# A minibinder against a Micrococcaceae glycosyltransferase

Target sequence: MNERLDLSLLEALQASGTQLLVIGPRTERDLETGKRLDAFLAANNVSWLGKLPYSDMQAHLGSARVGLTPYRDTPFNRAAFPLKTLDYLASGLPVVATDLPSVRWLDTDLVSISTGPSQFVEQVKQILQADPHAYPPARYRDFAKRHTWDERAAQLIRNIEGISEHANHTH

Starting binder: SFVENIKKIAKKYLKRAEKKSPKYGKKYKKRSEKIQEAAEKGEDYYDVFSDLEDFLLDVSLDGLLDPNN

Predicted structure:
Amino acid sequence: MNERLDLSLLEALQASGTQLLVIGPRTERDLETGKRLDAFLAANNVSWLGKLPYSDMQAHLGSARVGLTPYRDTPFNRAAFPLKTLDYLASGLPVVATDLPSVRWLDTDLVSISTGPSQFVEQVKQILQADPHAYPPARYRDFAKRHTWDERAAQLIRNIEGISEHANHTH
Amino acid sequence: SFVENIKKIAKKYLKRAEKKSPKYGKKYKKRSEKIQEAAEKGEDYYDVFSDLEDFLLDVSLDGLLDPNN
Repeated sequence: MNERLDLSLLEALQASGTQLLVIGPRTERDLETGKRLDAFLAANNVSWLGKLPYSDMQAHLGSARVGLTPYRDTPFNRAAFPLKTLDYLASGLPVVATDLPSVRWLDTDLVSISTGPSQFVEQVKQILQADPHAYPPARYRDFAKRHTWDERAAQLIRNIEGISEHANHTH
Repeated sequence: SFVENIKKIAKKYLKRAEKKSPKYGKKYKKRSEKIQEAAEKGEDYYDVFSDLEDFLLDVSLDGLLDPNN
């Protein structure tokens, strides 16, 4: 958890009363981000488990209904690989994500793309209120299997080098 | 391959940090080396990839992704 997150989306979802499970360390540099995270993580409907090994994290995903990747629209996030999105899909979960080029690159209706806090909350609620059989885990796992680790690493390099090229061309 | 690509990026941005200043070189040396060793040892690929992304975020926040910074 750090400055990559769109806190407005998380705060809107928390305010809606949705039960939230948060896994991962805090690594933010910004004091304002830290204050907002303090309040978010203290809420009654938010459970923060800290950093877990991948295997332990997977065990907790077995009780989840939807994966969330609410990343801010920043140059770094636009270039980042959708690692967490693919991980949720590999665990058999539908995903609600921020509208980023990396997410659109996946080109799948297994990921719902949100363009603001209201749509983010509404898309999450729709999944939570639907019949779980509408989201068969095998469909999500099969999609994720097509993305090998070699391909993921190669795509990250291309994305990161694209940031460097944009920064240079305006000089 | 995954291992070679992870190591390549971790090395590239450590070198960029070292070129910028001894301060940045010291800041990132252990993290870069730990990521490279984890990839070579075949540690869990998710954890290695995630550690690399966290490293790259910090490098980006220091303005070191741009070769002209």

The target is a glycosyltransferase from Micrococcaceae, possibly a single domain of it. The site combines a largely hydrophobic surface, including target Phe76, Phe81, Leu83, Trp149, Leu156 and Ile160, with loops carrying Arg4 and Arg29. The 69-residue binder meets it mainly through its first and third helices and its C-terminal tail.

All structures and binding outcomes here are computed, and none is measured. Each variant is made from the running best, initially the starting binder, and its mutations are kept only if it comes out ahead.

## The third helix and the tail

Binder Phe49 sits among target Phe81, Leu83, Trp149, Arg152 and Leu156, while Asp66 in the tail touches target Ala167. Does F49Y/D66N hurt or help predicted binding?

Result: It is predicted to hurt, and no reliable bound arrangement emerges. A tyrosine hydroxyl may be hard to bury in this mostly nonpolar pocket, though the tail mutation could also contribute.

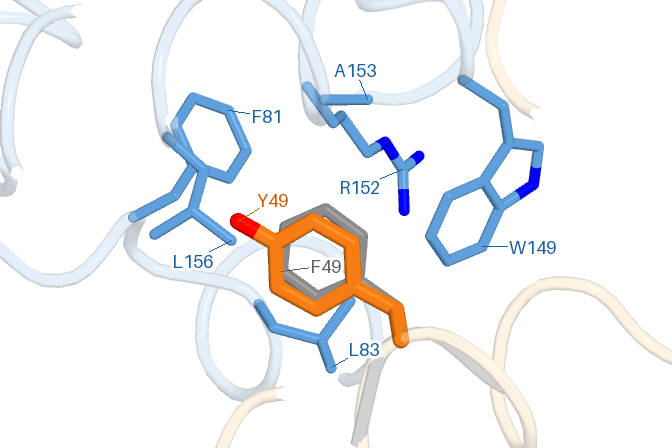
F49Y is shown with target Phe81, Leu83, Trp149 and Leu156, with the old side chain gray, the new one orange and target residues blue. Dashes in these pictures mark polar contacts in a single prediction; the description keeps to bonds found in a majority of the models.

In the binder's third helix, Glu53 rests against target Leu83 and Ser60 against target Phe76. Is E53M/S60P worth ordering over the running best?

Result: No, predicted binding drops sharply, and the binder's placement becomes uncertain. Proline lacks the backbone NH that a helix uses for hydrogen bonding, making it the likelier culprit, but neither mutation is tested alone.

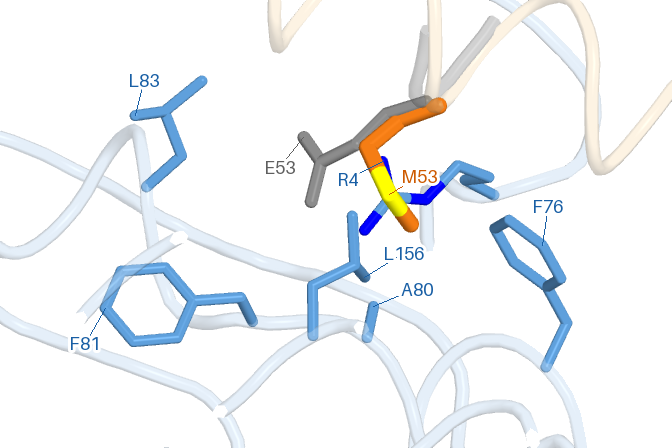
E53M, laid onto the earlier pose, is shown with target Phe76, Phe81 and Leu83.

Binder Leu56 lies against target Phe76 and Ile160. Is L56Q predicted to bind less well than the running best?

Result: Yes, much weaker binding is predicted, with no dependable model of the complex. Glutamine probably places a polar amide between hydrophobic side chains that cannot replace its hydrogen bonds to water.

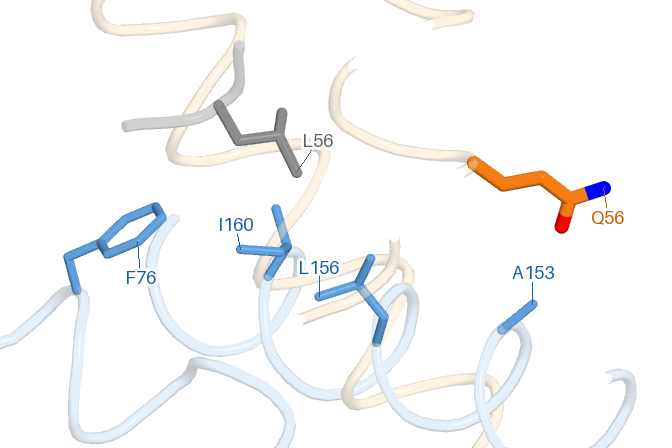
L56Q, laid onto the earlier pose, is shown with target Phe76, Leu156 and Ile160.

L56R/L65A changes the same leucine along with binder Leu65, a tail residue that touches target Phe76 and Ile163 and makes a backbone hydrogen bond to target Ser164. How is the bound state affected?

Result: The modelled bound state is strongly destabilised, and its geometry is unclear. A charge at position 56 plausibly meets the same difficulty as glutamine, while alanine removes hydrophobic bulk nearby. Their shares cannot be separated.

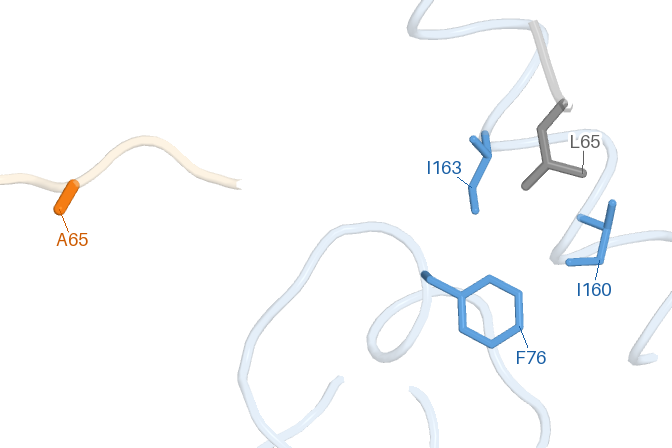
L65A, laid onto the earlier pose, is shown with target Phe76, Ile160 and Ile163.

Binder Glu53 contacts target Leu83, and binder Leu57 contacts target Asn2, Arg4 and Phe76. Is computed binding worse or better with E53Q/L57F?

Result: Better, by prediction, and both mutations enter the running best. Gln53 touches target Ala80 and hydrogen-bonds to the backbone of target Phe81. Phe57 keeps the leucine's partners and adds target Glu3. A neutral amide may suit this partly nonpolar spot, and the ring may cover more surface, but the gain belongs to the pair.

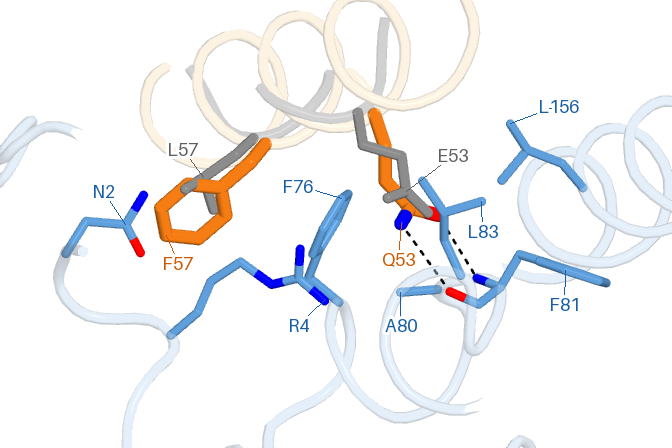
E53Q/L57F is shown with target Asn2, Arg4, Phe76, Ala80 and Phe81.

## Around target Arg29 and Phe81

Binder Leu61, late in the third helix, leans on target Arg29. Is L61G predicted to be a better binder than the running best?

Result: No, it is predicted to be far poorer. Glycine hardly reaches the arginine, and binder Leu65 and Pro67 lose contact with target Phe76 and Ser164, respectively. Removing the side chain may both sacrifice packing and loosen the helix end that positions the tail.

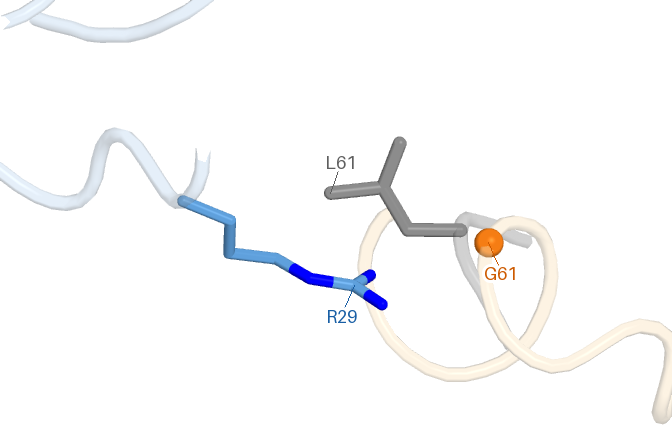
L61G is shown beside target Arg29.

Binder Gln53 touches target Ala80 and hydrogen-bonds to the target's Phe81 backbone. Does Q53S hurt or help?

Result: It hurts in the prediction. Serine loses both interactions and only grazes target Arg4 and Phe76. Binder Leu52 and Leu56 gain contact with target Leu156, but this does not compensate. Glutamine's reach appears to matter.

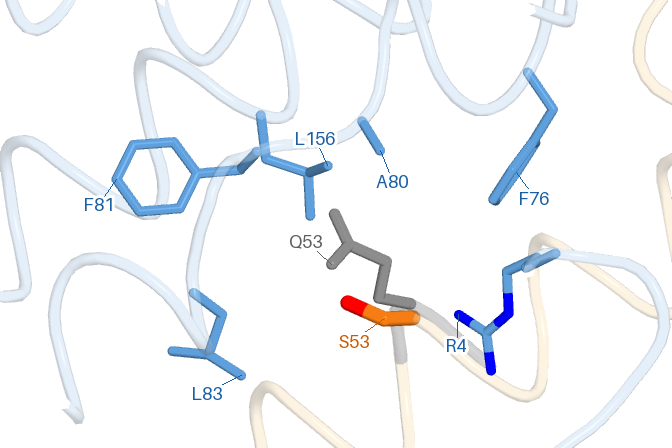
Q53S is shown with target Arg4, Phe76, Ala80 and Phe81.

Tyr28, in the binder's second helix, just brushes target Arg29. Would Y28M be a better variant to order?

Result: No, computed binding falls steeply. Methionine makes no lasting target contact, binder Lys27 moves away from target Arg29, and binder Pro67 leaves target Ser164. These small shifts hardly explain the loss, so the tyrosine may be supporting the binder's own fold.

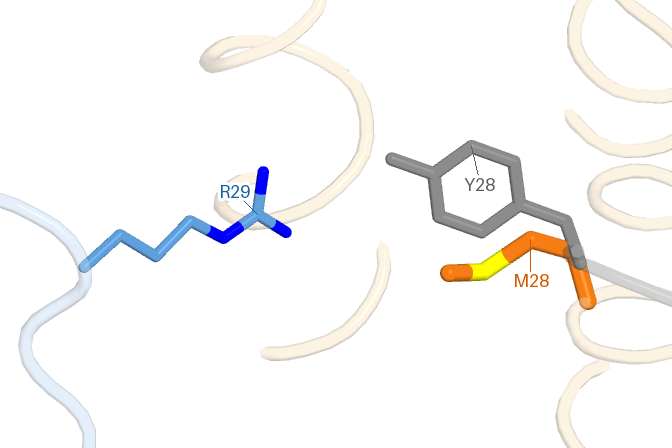
Y28M is shown beside target Arg29.

Binder Asp58 holds target Arg29 through a salt bridge and a backbone hydrogen bond. Is weaker binding predicted for D58E?

Result: No, comparable binding is expected, and the running best keeps Asp58. Glutamate preserves both interactions, suggesting that the flexible arginine accommodates either length of acidic side chain.

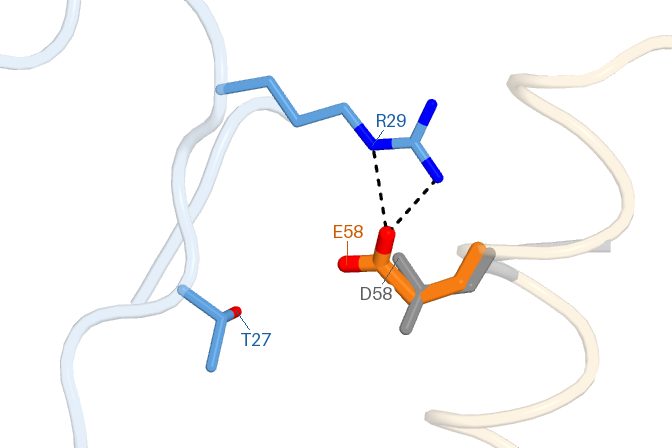
D58E is shown with target Thr27 and Arg29.

## The tail and the start of the third helix

In the running best, binder Leu65 rests on target Phe76. What does L65F do to the bound state?

Result: The bound state is predicted to be stabilised, and Phe65 is carried forward. The ring touches target Ala79 and Ile160 as well as Phe76, probably filling this hydrophobic patch more fully. Nearby packing adjusts: binder Ile9 gains target Leu156 and Ile160, binder Ser60 meets target Phe76, and binder Leu56 loses target Ile160.

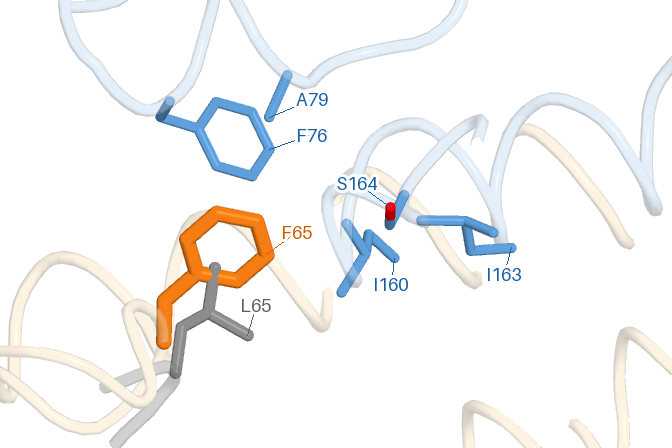
L65F is shown with target Phe76, Ala79 and Ile160.

Binder Ser50 makes only glancing contact with target Leu83. Is predicted binding worse or better with S50R?

Result: Worse, as modelled. Arginine makes the same marginal contact, so the contacts offer no clear explanation. It may bring bulk and charge near the interface without finding a partner.

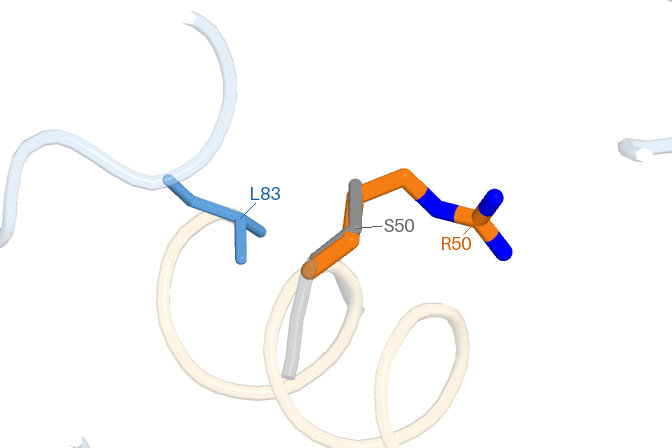
S50R is shown beside target Leu83.

Binder Tyr45, at the start of the third helix, lies against target Trp149. Is Y45Q expected to make a better binder than the running best?

Result: Yes, it is the better binder by prediction, and Gln45 joins the running best. Glutamine still lies against the tryptophan, so the contacts leave the gain unexplained. An aromatic ring seems unnecessary here.

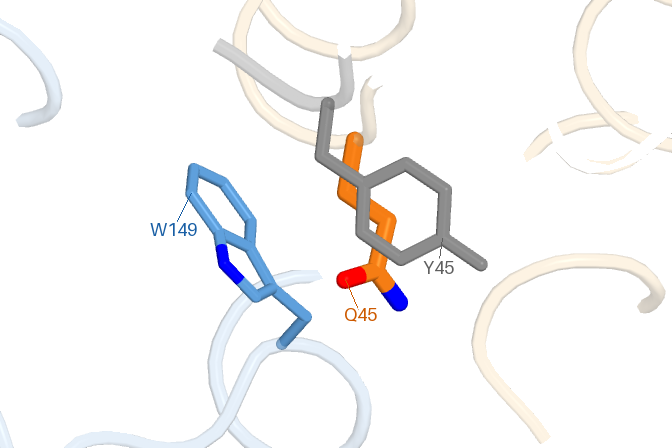
Y45Q is shown beside target Trp149.

Binder Gln45 touches target Trp149, while binder Phe49 contacts target Phe81, Leu83, Trp149, Arg152, Ala153 and Leu156. Does Q45I/F49L hurt or help?

Result: It is predicted to hurt greatly, leaving no trustworthy pose. Leucine may underfill the pocket around position 49, although isoleucine at 45 could share the blame.

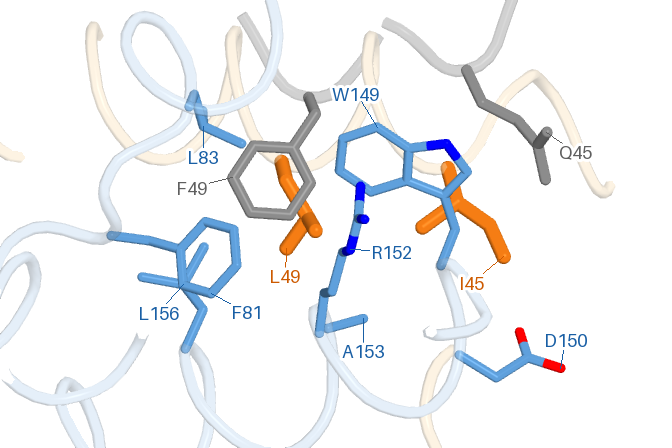
Q45I/F49L is shown with target Phe81, Leu83, Trp149, Arg152 and Leu156.

## The first helix and the ends of the third

Lys8, in the binder's first helix, only skims target Ile157 and Glu161. Is K8F worth ordering?

Result: No, binding is predicted to drop substantially, even though phenylalanine now packs against target Ile157. Losing a positive charge near target Glu161 may matter, but the contacts do not account for so large a fall.

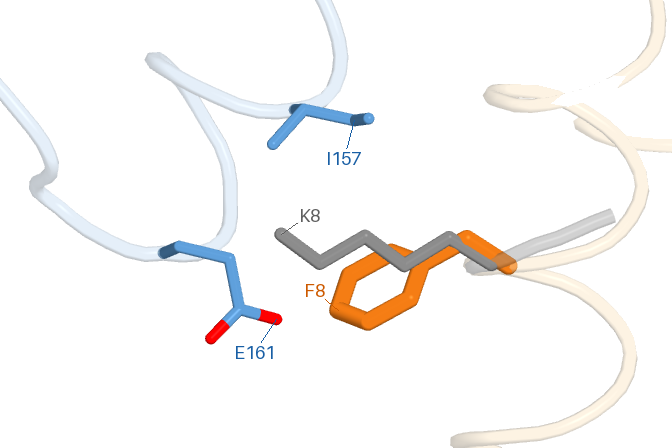
K8F is shown with target Ile157 and Glu161.

Binder Ser60 touches target Phe76, and binder Leu61 touches target Arg29. Is S60E/L61I expected to bind less well than the running best?

Result: Yes, far weaker binding is predicted, and the binder cannot be placed with confidence. Glutamate may press a charge against the target's ring, while β-branched isoleucine suits a helix less well than leucine. Either could be responsible.

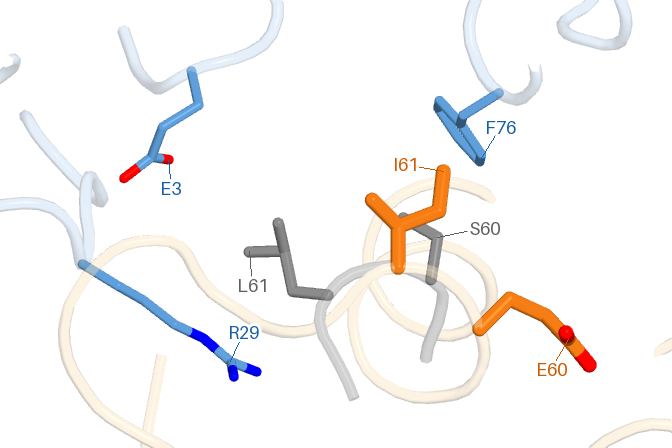
S60E/L61I, laid onto the earlier pose, is shown with target Glu3, Arg29 and Phe76.

Binder Tyr46 contacts target Leu83, Asp87 and Trp149, and binder Phe57 covers target Asn2, Glu3, Arg4 and Phe76. How does Y46F/F57N affect the bound state?

Result: The computed bound state is greatly destabilised. Phe46 retains the tyrosine's contacts and adds target Tyr54 and Met57, while Asn57 keeps only target Arg4 and Phe76. Reduced coverage at 57 is a plausible cause, as is losing the hydroxyl at 46 near target Asp87.

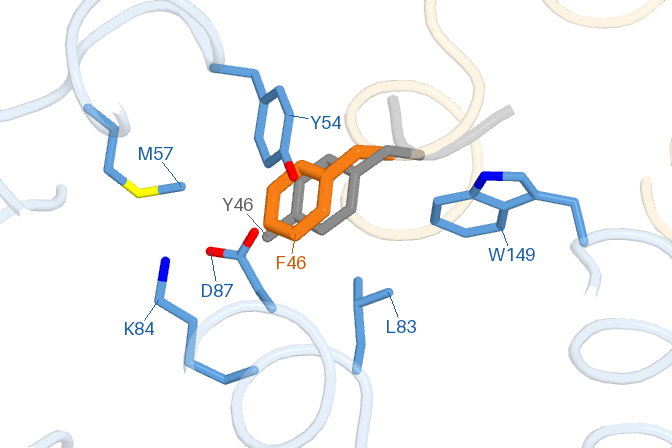
Y46F is shown with target Tyr54, Met57, Leu83, Asp87 and Trp149.

Binder Leu61 rests on target Arg29, and binder Phe65 on target Phe76, Ala79 and Ile160. Is modelled binding worse or better with L61F/F65L?

Result: Much worse, by prediction. Phe61 adds target Glu3, but Leu65 gives up target Ala79, and binder Phe49 loses target Ala153. Undoing the earlier gain at 65 probably contributes, while the ring at 61 cannot be judged separately.

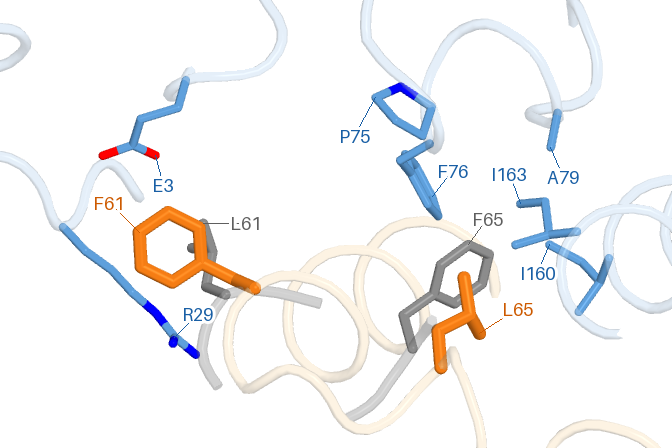
L61F/F65L is shown with target Glu3, Arg29, Phe76, Ala79 and Ile160.

## The whole interface

The best design overall carries Y45Q/E53Q/L57F/L65F. It is predicted to bind far better than the starting binder, and its interface is modelled with confidence.

Final binder: SFVENIKKIAKKYLKRAEKKSPKYGKKYKKRSEKIQEAAEKGEDQYDVFSDLQDFLFDVSLDGLFDPNN

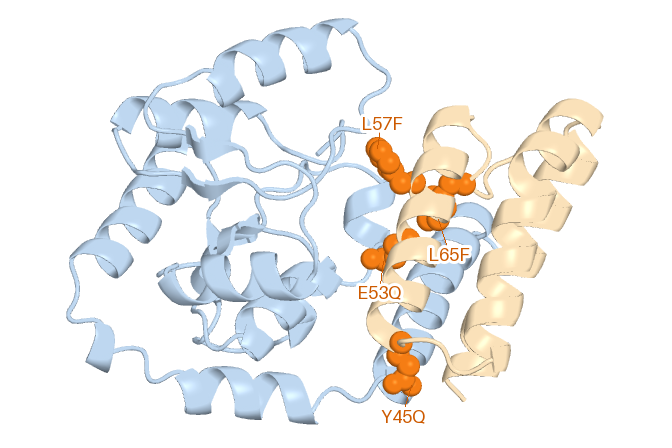
The final complex is shown with the target pale blue, the binder pale orange and the side chains that differ from the start as orange spheres.

The predictions favor a hydrophobic centre, with binder Phe49 in the pocket between target Phe81 and Trp149, and binder Leu56, Phe57 and Phe65 around target Phe76. The single mutations support leucine at 56 and an aromatic ring at 65 most directly, while the evidence for Phe49, Phe57 and neighbouring Tyr46 comes from paired changes.

Around that centre, they favor glutamine at binder position 53 to reach the target's Phe81 backbone, and glutamine over tyrosine at 45. Target Arg29 is well served by binder Leu61 and either acidic residue at 58. Binder Lys8, Tyr28 and Ser50 are best retained despite their slight contacts.

The predictions argue against polar or charged side chains at binder position 56, serine at 53, arginine at 50 and glycine at 61, and more tentatively against proline or glutamate at 60. They also caution against adding hydrophobic contact for its own sake, as at position 8.